Q: What is the target, and what are we starting from? The target sequence is: MNESNPGNVLSGFEILLEELEAEIEICTRSGARAVENRDFGKAEAAIARAKMVTEFRDKVADLRKQWDAIGGADYDQDEEAKVERQNLGRLRRGLRTSETDFYLPILKALDELGGSAKMQSVLSKVHKAMKPVLKDVDYEPLSSNPDMPRWRNTAQWARNTMRQEGLLKDDSPHGTWEISDAGRLRLAQGKRP

The starting binder sequence is: MKSKEELDKKLDELIKDLEDELEEQKKGGEDPDLDYAAKKQGFKSYEEFLQKILDKLKEFRNS

Predicted structure:
């Protein structure tokens, strides 16, 4: 009855789109087999469903694209405008803070800590810096780990992505986060007028 | 082949997530950054954007 698990709208779109793709594939295979068996009534029904599901899938994908354009454009926008909006107290009520929102706070925290620091020290500084923009949903625990607030999980995934992008070193000791030279450049670019 | 009920369940979960987001937007008032992003995409506000997405998904659900 009560599905109290706070949803991630992007995850919801991804799950629905995966299910729709799977259904299209199943209907296509069913239609092909029906043609092979000369059951043309069944073949027509399978093709009609495949078309309907494909049209629906395309419409959902377009809505997801619109969602991405609004919810995911943080670092593609002018960084000076973003900093100014943060100073004015930007609030994303009801939305989880995205991975990319953690990039500059993580880089800044590491720079302030000397370029290399234990994860807990980095997250403590990141939390303090982002406290004005984090919402109640960012503090909800993961269903899989009740001791893990969502913002901490998101920040750790951001670190993994930043390692892959070269903004953080990829050879750091376990539990230690380290800024790379590219990360220092990115931080300097984000601070420019 | 997945049943209509299984697909409808995933659609209903997405609709619920968006309804929760819309309700939070109504309770919390205006968010200037989200409104700006929505206006860049041709909507009057973030609330209107959410409502339009919901209307489309519910239309799909009832077709």
């Amino acid at each position: 009855m009560n599905e109290s698990n706070p949803g991630n709208v992007l995850s919801g779109f991804e799950i629905l789109l995966e299910e729709l793709e799977a259904e299209i594939e199943i209907c296509t295979r069913s239609g092909a087999r029906a043609v092979e068996n000369r059951d043309f009534g069944k073949a027509e029904a399978a093709i009609a469903r495949a078309k309907m599901v494909t049209e629906f899938r395309d419409k959902v994908a377009d809505l997801r694209k619109q969602w991405d354009a609004i919810g995911g454009a943080d670092y593609d926008q002018d960084e000076e405008a973003k900093v100014e909006r943060q100073n004015l107290g930007r609030l994303r009520r009801g939305l989880r803070t995205s991975e990319t929102d953690f990039y500059l706070p993580i880089l800044k925290a590491l720079d302030e800590l000397g370029g290399s620091a234990k994860m807990q020290s980095v997250l403590s500084k990141v939390h303090k810096a982002m406290k004005p923009v984090l919402k109640d949903v960012d503090y909800e625990p993961l269903s899989s780990n009740p001791d893990m607030p969502r913002w901490r999980n998101t920040a750790q995934w951001a670190r993994n992505t930043m390692r892959q992008e070269g903004l953080l070193k990829d050879d750091s000791p376990h539990g230690t986060w380290e800024i790379s030279d590219a990360g220092r450049l990115r931080l300097a670019q984000g601070k420019r007028p | 082949m997945k049943s209509k009920e299984e697909l409808d369940k995933k659609l209903d979960e997405l609709i619920k997530d968006l309804e929760d987001e819309l309700e939070e937007q109504k309770k919390g008032g205006e968010d200037p950054d989200l409104d700006y992003a929505a206006k860049k995409q041709g909507f009057k506000s973030y609330e209107e954007f959410l409502q339009k997405i919901l209307d489309k998904l519910k239309e799909f659900r009832n077709s």

A: The target is a bacterial protein annotated as containing a restriction system Mrr-like N-terminal domain, and the sequence may cover only part of it. The binder is a 63-residue minibinder with three helices. All structures and outcomes here are computed predictions, with no binding measured experimentally.

Q: Where does the binder sit?

A: It starts on a helical face of the target. Its first helix runs along the target's V9, F13, L16 and E19, its second reaches the target's I70, and its third lies against the target's F56, L63 and W67. Each variant is compared with the working design, the best one so far.

Q: What happens with L to V at position 14 and K to I at position 16?

A: The variant ranks lower and is dropped. In the first helix, the binder's L14 rests on the target's G12 and F13, while the binder's K16 has no steady contact. The variant cannot be placed with confidence. Valine may be too short to fill the space over the glycine, but the two edits cannot be judged separately.

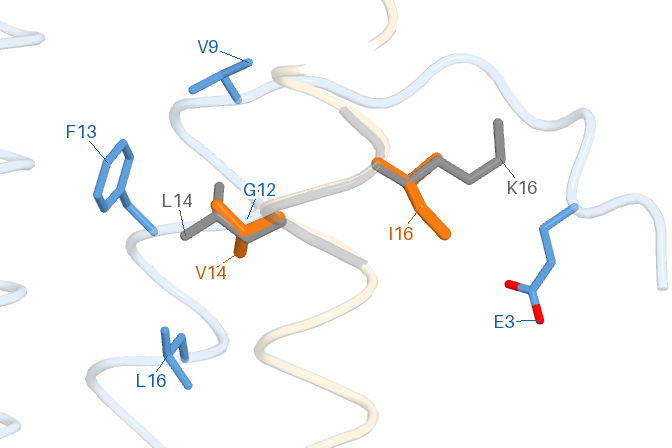
L to V at position 14 and K to I at position 16 near the target's G12 and F13, with old side chains gray, new ones orange and target residues blue. The close-ups each come from a single predicted structure, whose polar contacts are dashed; the description keeps to bonds found in a majority of the models.

Q: And K to E at position 10?

A: This is predicted to be very damaging, so lysine stays. The binder's K10 lies along the target's I15, L16 and E19, and with glutamate no reliable pose emerges. A negative charge beside that acidic E19 is a plausible cause.

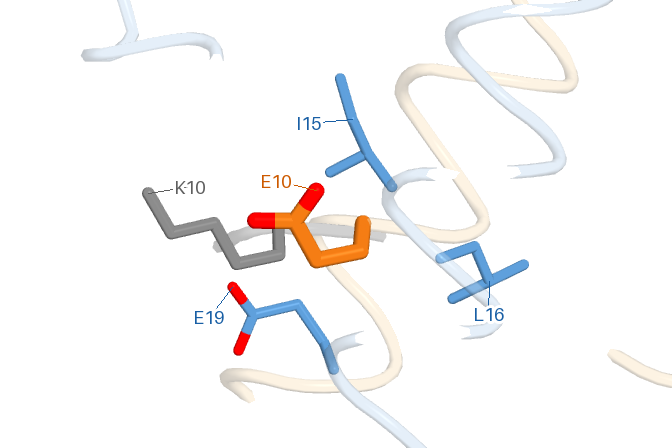
K to E at position 10, with the target's I15, L16 and E19.

Q: How about A to L at position 37 with F to I at position 49?

A: The pair ranks far lower and is discarded. The binder's A37, in the second helix, touches the target's I70, and its F49, in the third, spans the target's Q66, W67 and I70. The variant's placement is uncertain. Crowding from leucine or loss of the broad aromatic ring could each be responsible.

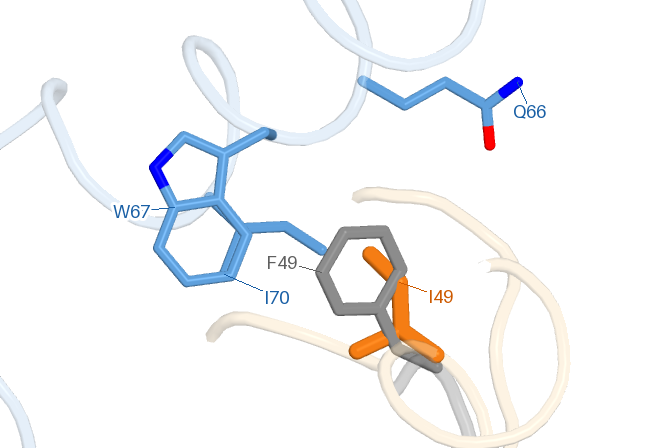
F to I at position 49, with the target's Q66, W67 and I70.

Q: What does L to I at position 7 do?

A: It is computed to be favorable and enters the working design. Both side chains meet the target's E19, L20 and E23. The pose shifts, bringing the binder's E6 against the target's E19 and parting the binder's M1 from the target's C27. Isoleucine's branching may fit better, though the unchanged partners leave the gain unexplained.

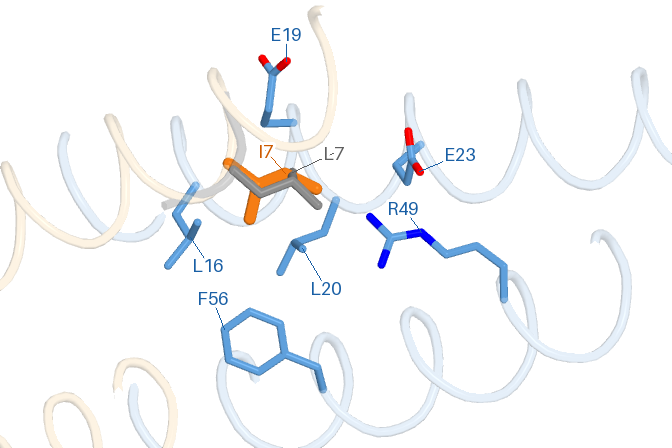
L to I at position 7, with the target's E19, L20 and E23.

Q: What about L to Q at position 57?

A: The edit is predicted to be severely harmful and is rejected. The binder's L57, in the third helix, leans on the target's L63, and glutamine leaves no dependable pose. A polar amide probably suits this oily spot poorly.

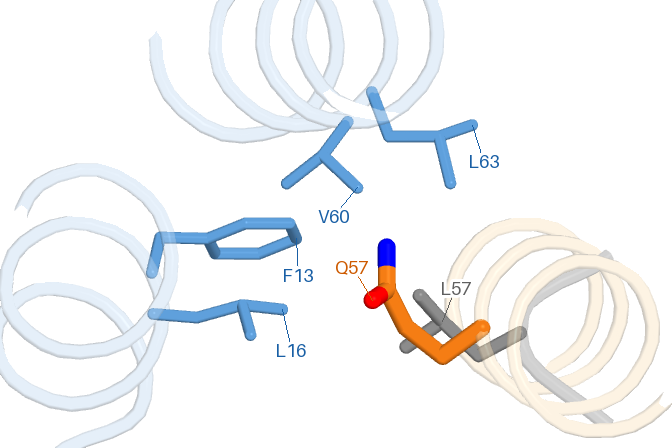
L to Q at position 57, with the target's F13, V60 and L63.

Q: How does G to Y at position 29 fare?

A: It is predicted to be tolerated, without a gain, so glycine remains. The binder's G29 sits in a loop and only grazes the target's W157, and tyrosine finds no steady partner. The pose shifts and the binder's L34 meets the target's I70, to no evident benefit.

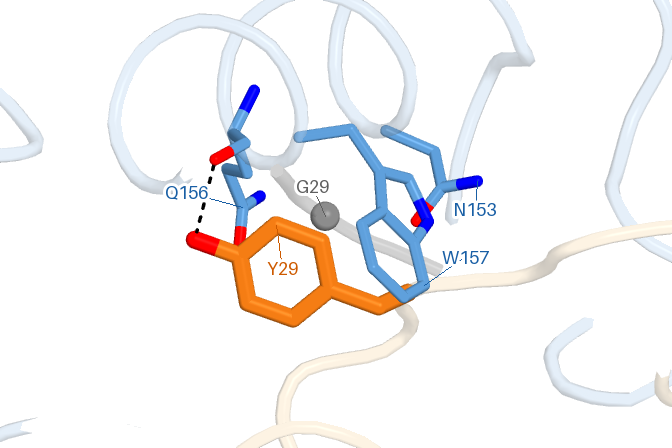
G to Y at position 29, with the target's N153, Q156 and W157.

Q: And L to E at position 11?

A: This variant ranks far lower, and leucine is kept. The binder's L11 presses on the target's L16, whereas the glutamate version has no trustworthy pose. Burying a charge against a hydrophobic side chain is the likely cost.

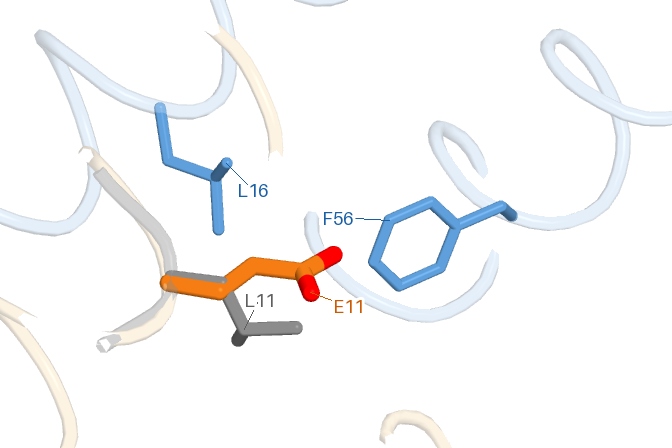
L to E at position 11, with the target's L16 and F56.

Q: What comes of D to Y at position 31 and Y to D at position 46?

A: Together they are computed to be highly unfavorable, and neither is retained. The binder's D31 is a loop residue with no steady contact, while its Y46, in the third helix, covers the target's I70. The variant cannot be positioned reliably. Trading that ring for a charge is the more obvious suspect, but the loop edit may contribute.

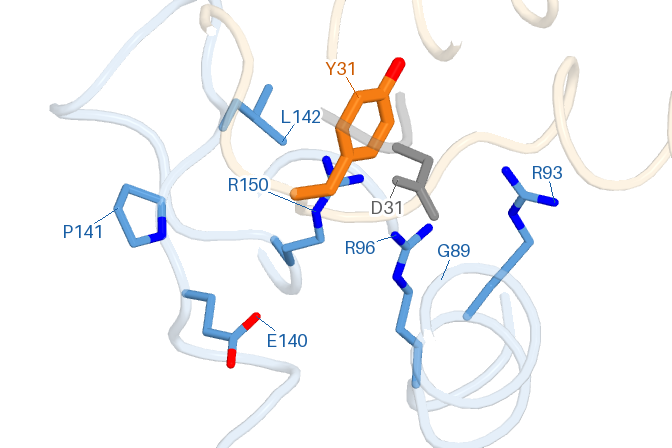
D to Y at position 31, with the target's R93, R96, L142 and R150.

Q: What about G to Y at position 28 with K to R at position 40?

A: The combination is predicted to be advantageous, and both edits join the working design. Neither old residue has a steady contact. At the end of the first helix, the binder's Y28 now lies against the target's T154 and W157, hydrogen bonds to its E99 and makes a backbone hydrogen bond with its R150. In the second helix, the binder's R40 forms a salt bridge with the target's D74.

The binder's K27 also gains a salt bridge to the target's E99 and a backbone hydrogen bond with its W157, and the binder's E24 hydrogen bonds to the target's S4. The wider interface probably explains the gain, though neither edit can be credited alone.

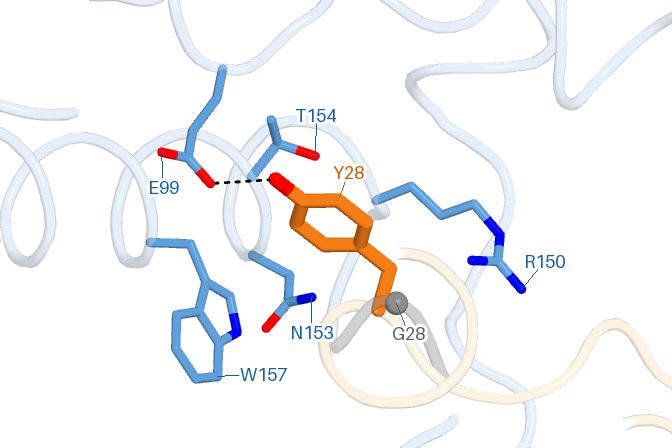
G to Y at position 28, with the target's E99, R150, T154 and W157.

Q: How does L to E at position 57 turn out?

A: It is predicted to be very damaging and is set aside. The binder's L57 still touches the target's L63, and glutamate, like glutamine, gives no credible pose. Since the neutral and charged replacements both fare badly, lost hydrophobic packing is a better explanation than charge alone.

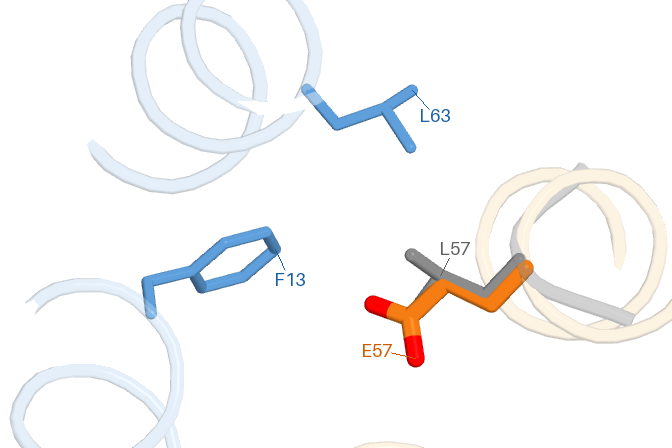
L to E at position 57, with the target's F13 and L63.

Q: And D to Y at position 17?

A: The variant ranks about level, so aspartate stays. The binder's D17 touches the target's N8, and tyrosine extends that to the target's V9 and G12. Elsewhere, the binder's Q25, E30 and L34 lose their respective contacts with the target's R93, S143 and R90. Gains and losses may cancel.

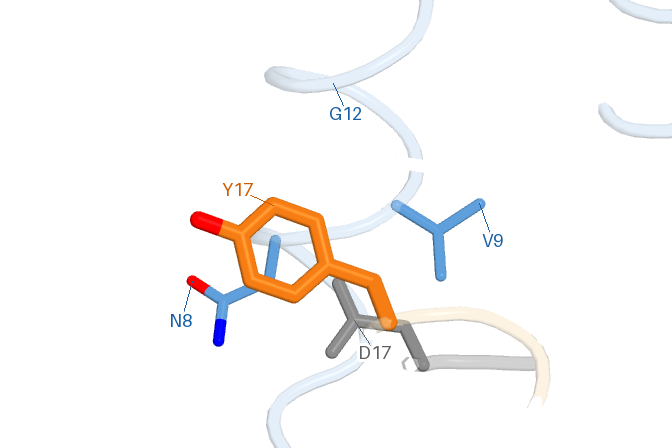
D to Y at position 17, with the target's N8, V9 and G12.

Q: What does Y to R at position 36 do?

A: It is predicted to be harmless, but is not adopted. Neither side chain at this second-helix position holds a steady contact, which may explain the indifference. The binder's G29 and D31 gain contacts with the target's R96 and R93, while the binder's Q25 and E30 lose hydrogen bonds.

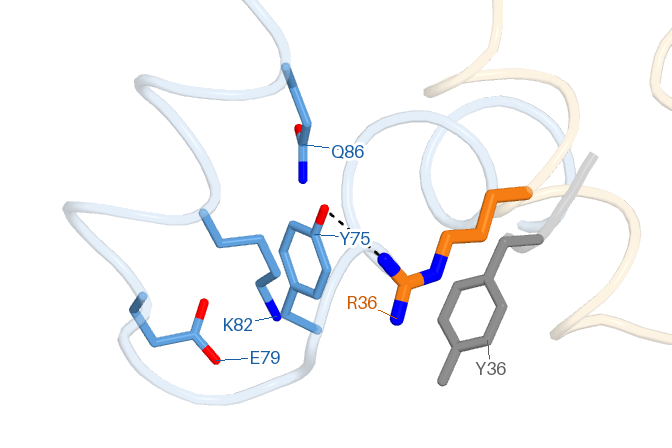
Y to R at position 36, with the target's Y75, E79, K82 and Q86.

Q: What about I to F at position 7 and F to E at position 49?

A: These edits rank far lower and are abandoned. The binder's I7 fits against the target's E19, L20 and E23, and its F49 against the target's Q66, W67 and I70. No convincing pose survives. Phenylalanine may be too bulky at the first site, or glutamate too polar at the second. Both variants lacking F49 fare badly, but each carries another edit.

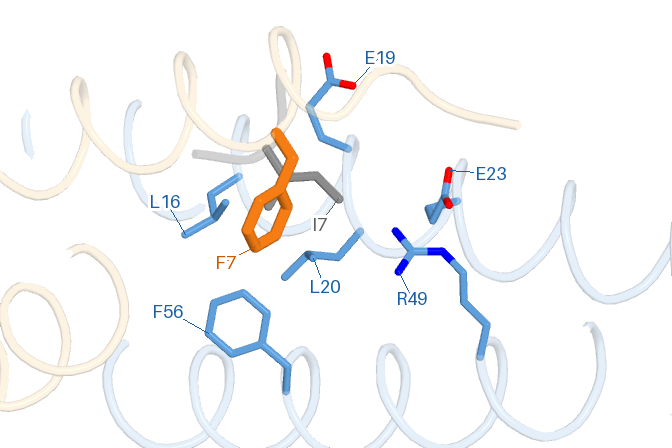
I to F at position 7, with the target's E19, L20 and E23.

Q: How about L to F at position 18 with K to N at position 58?

A: The pairing is computed to be strongly unfavorable and goes no further. The binder's L18 touches the target's V9 and W67, and phenylalanine keeps both while adding the target's F13. Binder position 58 has no steady contact either way. The binder's E30 and L34 lose touch with the target's S143 and R90. These changes hardly explain so large a drop, though the ring may crowd the interface or asparagine may weaken the third helix.

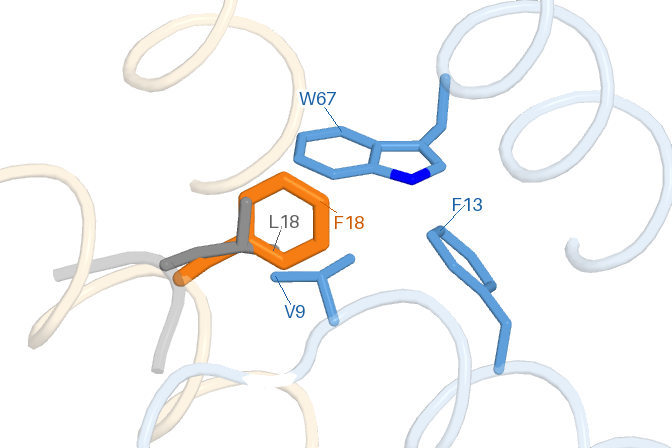
L to F at position 18, with the target's V9, F13 and W67.

Q: And F to W at position 60?

A: This is predicted to be tolerated, with no advantage, so phenylalanine is retained. Near the end of the third helix, the binder's F60 meets the target's F56, K59, V60 and L63. Tryptophan keeps all but the target's V60, suggesting that either aromatic ring can serve.

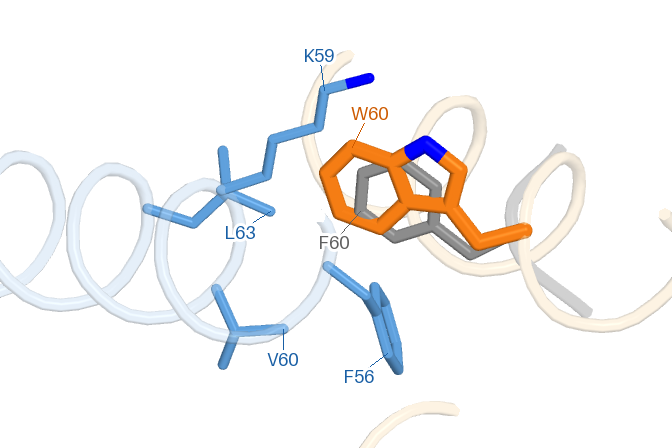
F to W at position 60, with the target's F56, K59, V60 and L63.

Q: What happens with K to V at position 56?

A: The edit is predicted to be helpful and is carried into the working design. The binder's K56 touches only the target's L63, while valine also reaches the target's F56 and K59. A compact, uncharged side chain probably suits this hydrophobic patch and avoids placing two lysines together.

The binder's L11, F43 and I53 gain contacts with the target's F56, Q66 and F13, respectively. Its K10, E24 and L57 lose those with the target's L16, S4 and L63.

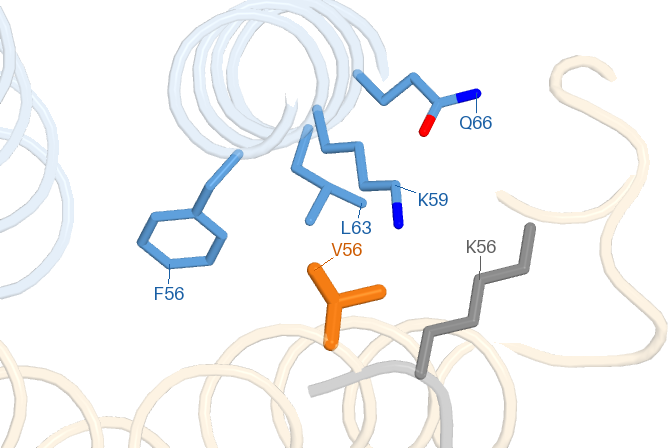
K to V at position 56, with the target's F56, K59 and L63.

Q: What about A to W at position 38 and Y to W at position 46?

A: The variant ranks lower, so the working design stands. The binder's A38 only brushes the target's I70, and tryptophan settles against it. At binder position 46, tryptophan keeps the target's I70 and adds its W67. The pose shifts, giving the binder's L50 and K52 new contacts but separating its Q41 and F43 from the target's A69 and Q66. The added bulk may displace the binder, though which edit matters is unclear.

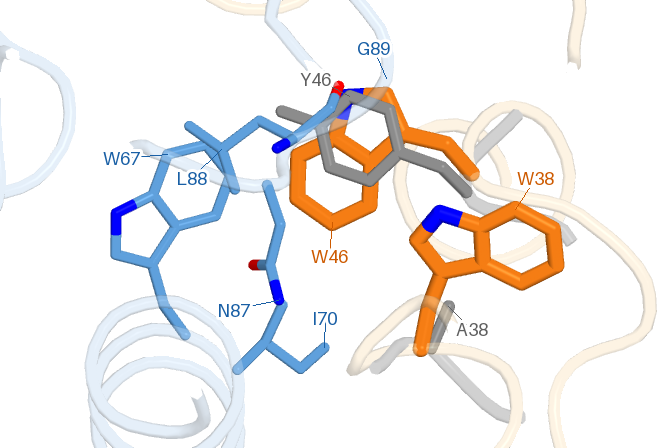
A to W at position 38 and Y to W at position 46, with the target's W67 and I70.

Q: Which design is best overall?

A: The best combines L to I at position 7, G to Y at position 28, K to R at position 40 and K to V at position 56. It ranks far higher than the start, and its interface is predicted with confidence. Its sequence is: MKSKEEIDKKLDELIKDLEDELEEQKKYGEDPDLDYAAKRQGFKSYEEFLQKILDVLKEFRNS

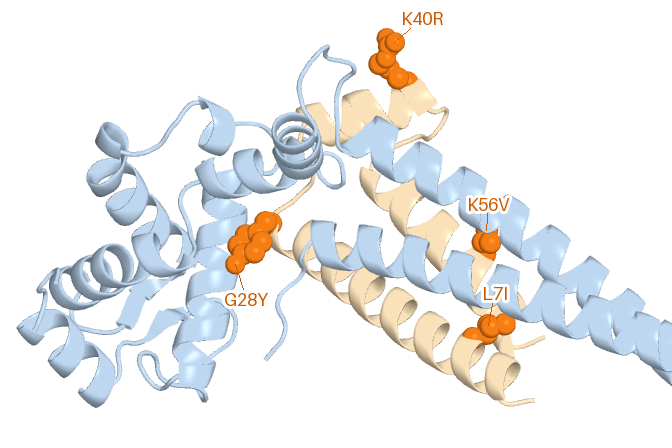
The final complex, with the target pale blue, the binder pale orange and side chains that differ from the start as orange spheres.

Q: What does this target want from a binder?

A: The predictions favor hydrophobic side chains along the first and third helices. The binder's I7, L11, L14 and L18 cover the target's L20, F56, F13 and V9. Its I53, V56 and L57 gather around the target's F56 and L63, with either phenylalanine or tryptophan at binder position 60. The binder's aromatic Y46 and F49 cover the region around the target's I70, although their importance rests on paired edits.

At the edges, the predictions favor lysine over glutamate at binder position 10, and Y28 and R40 as a pair. In the final model, the binder's Y28 keeps its contacts with the target's R150 and T154, and its K27 pairs with the target's E99, while R40's salt bridge is no longer evident.

They argue against glutamate at binder positions 10 and 11, polar replacements at 57, and bulk added merely to touch more of the target, since larger rings at 17, 18, 38 and 46 add contacts in variants that rank no higher.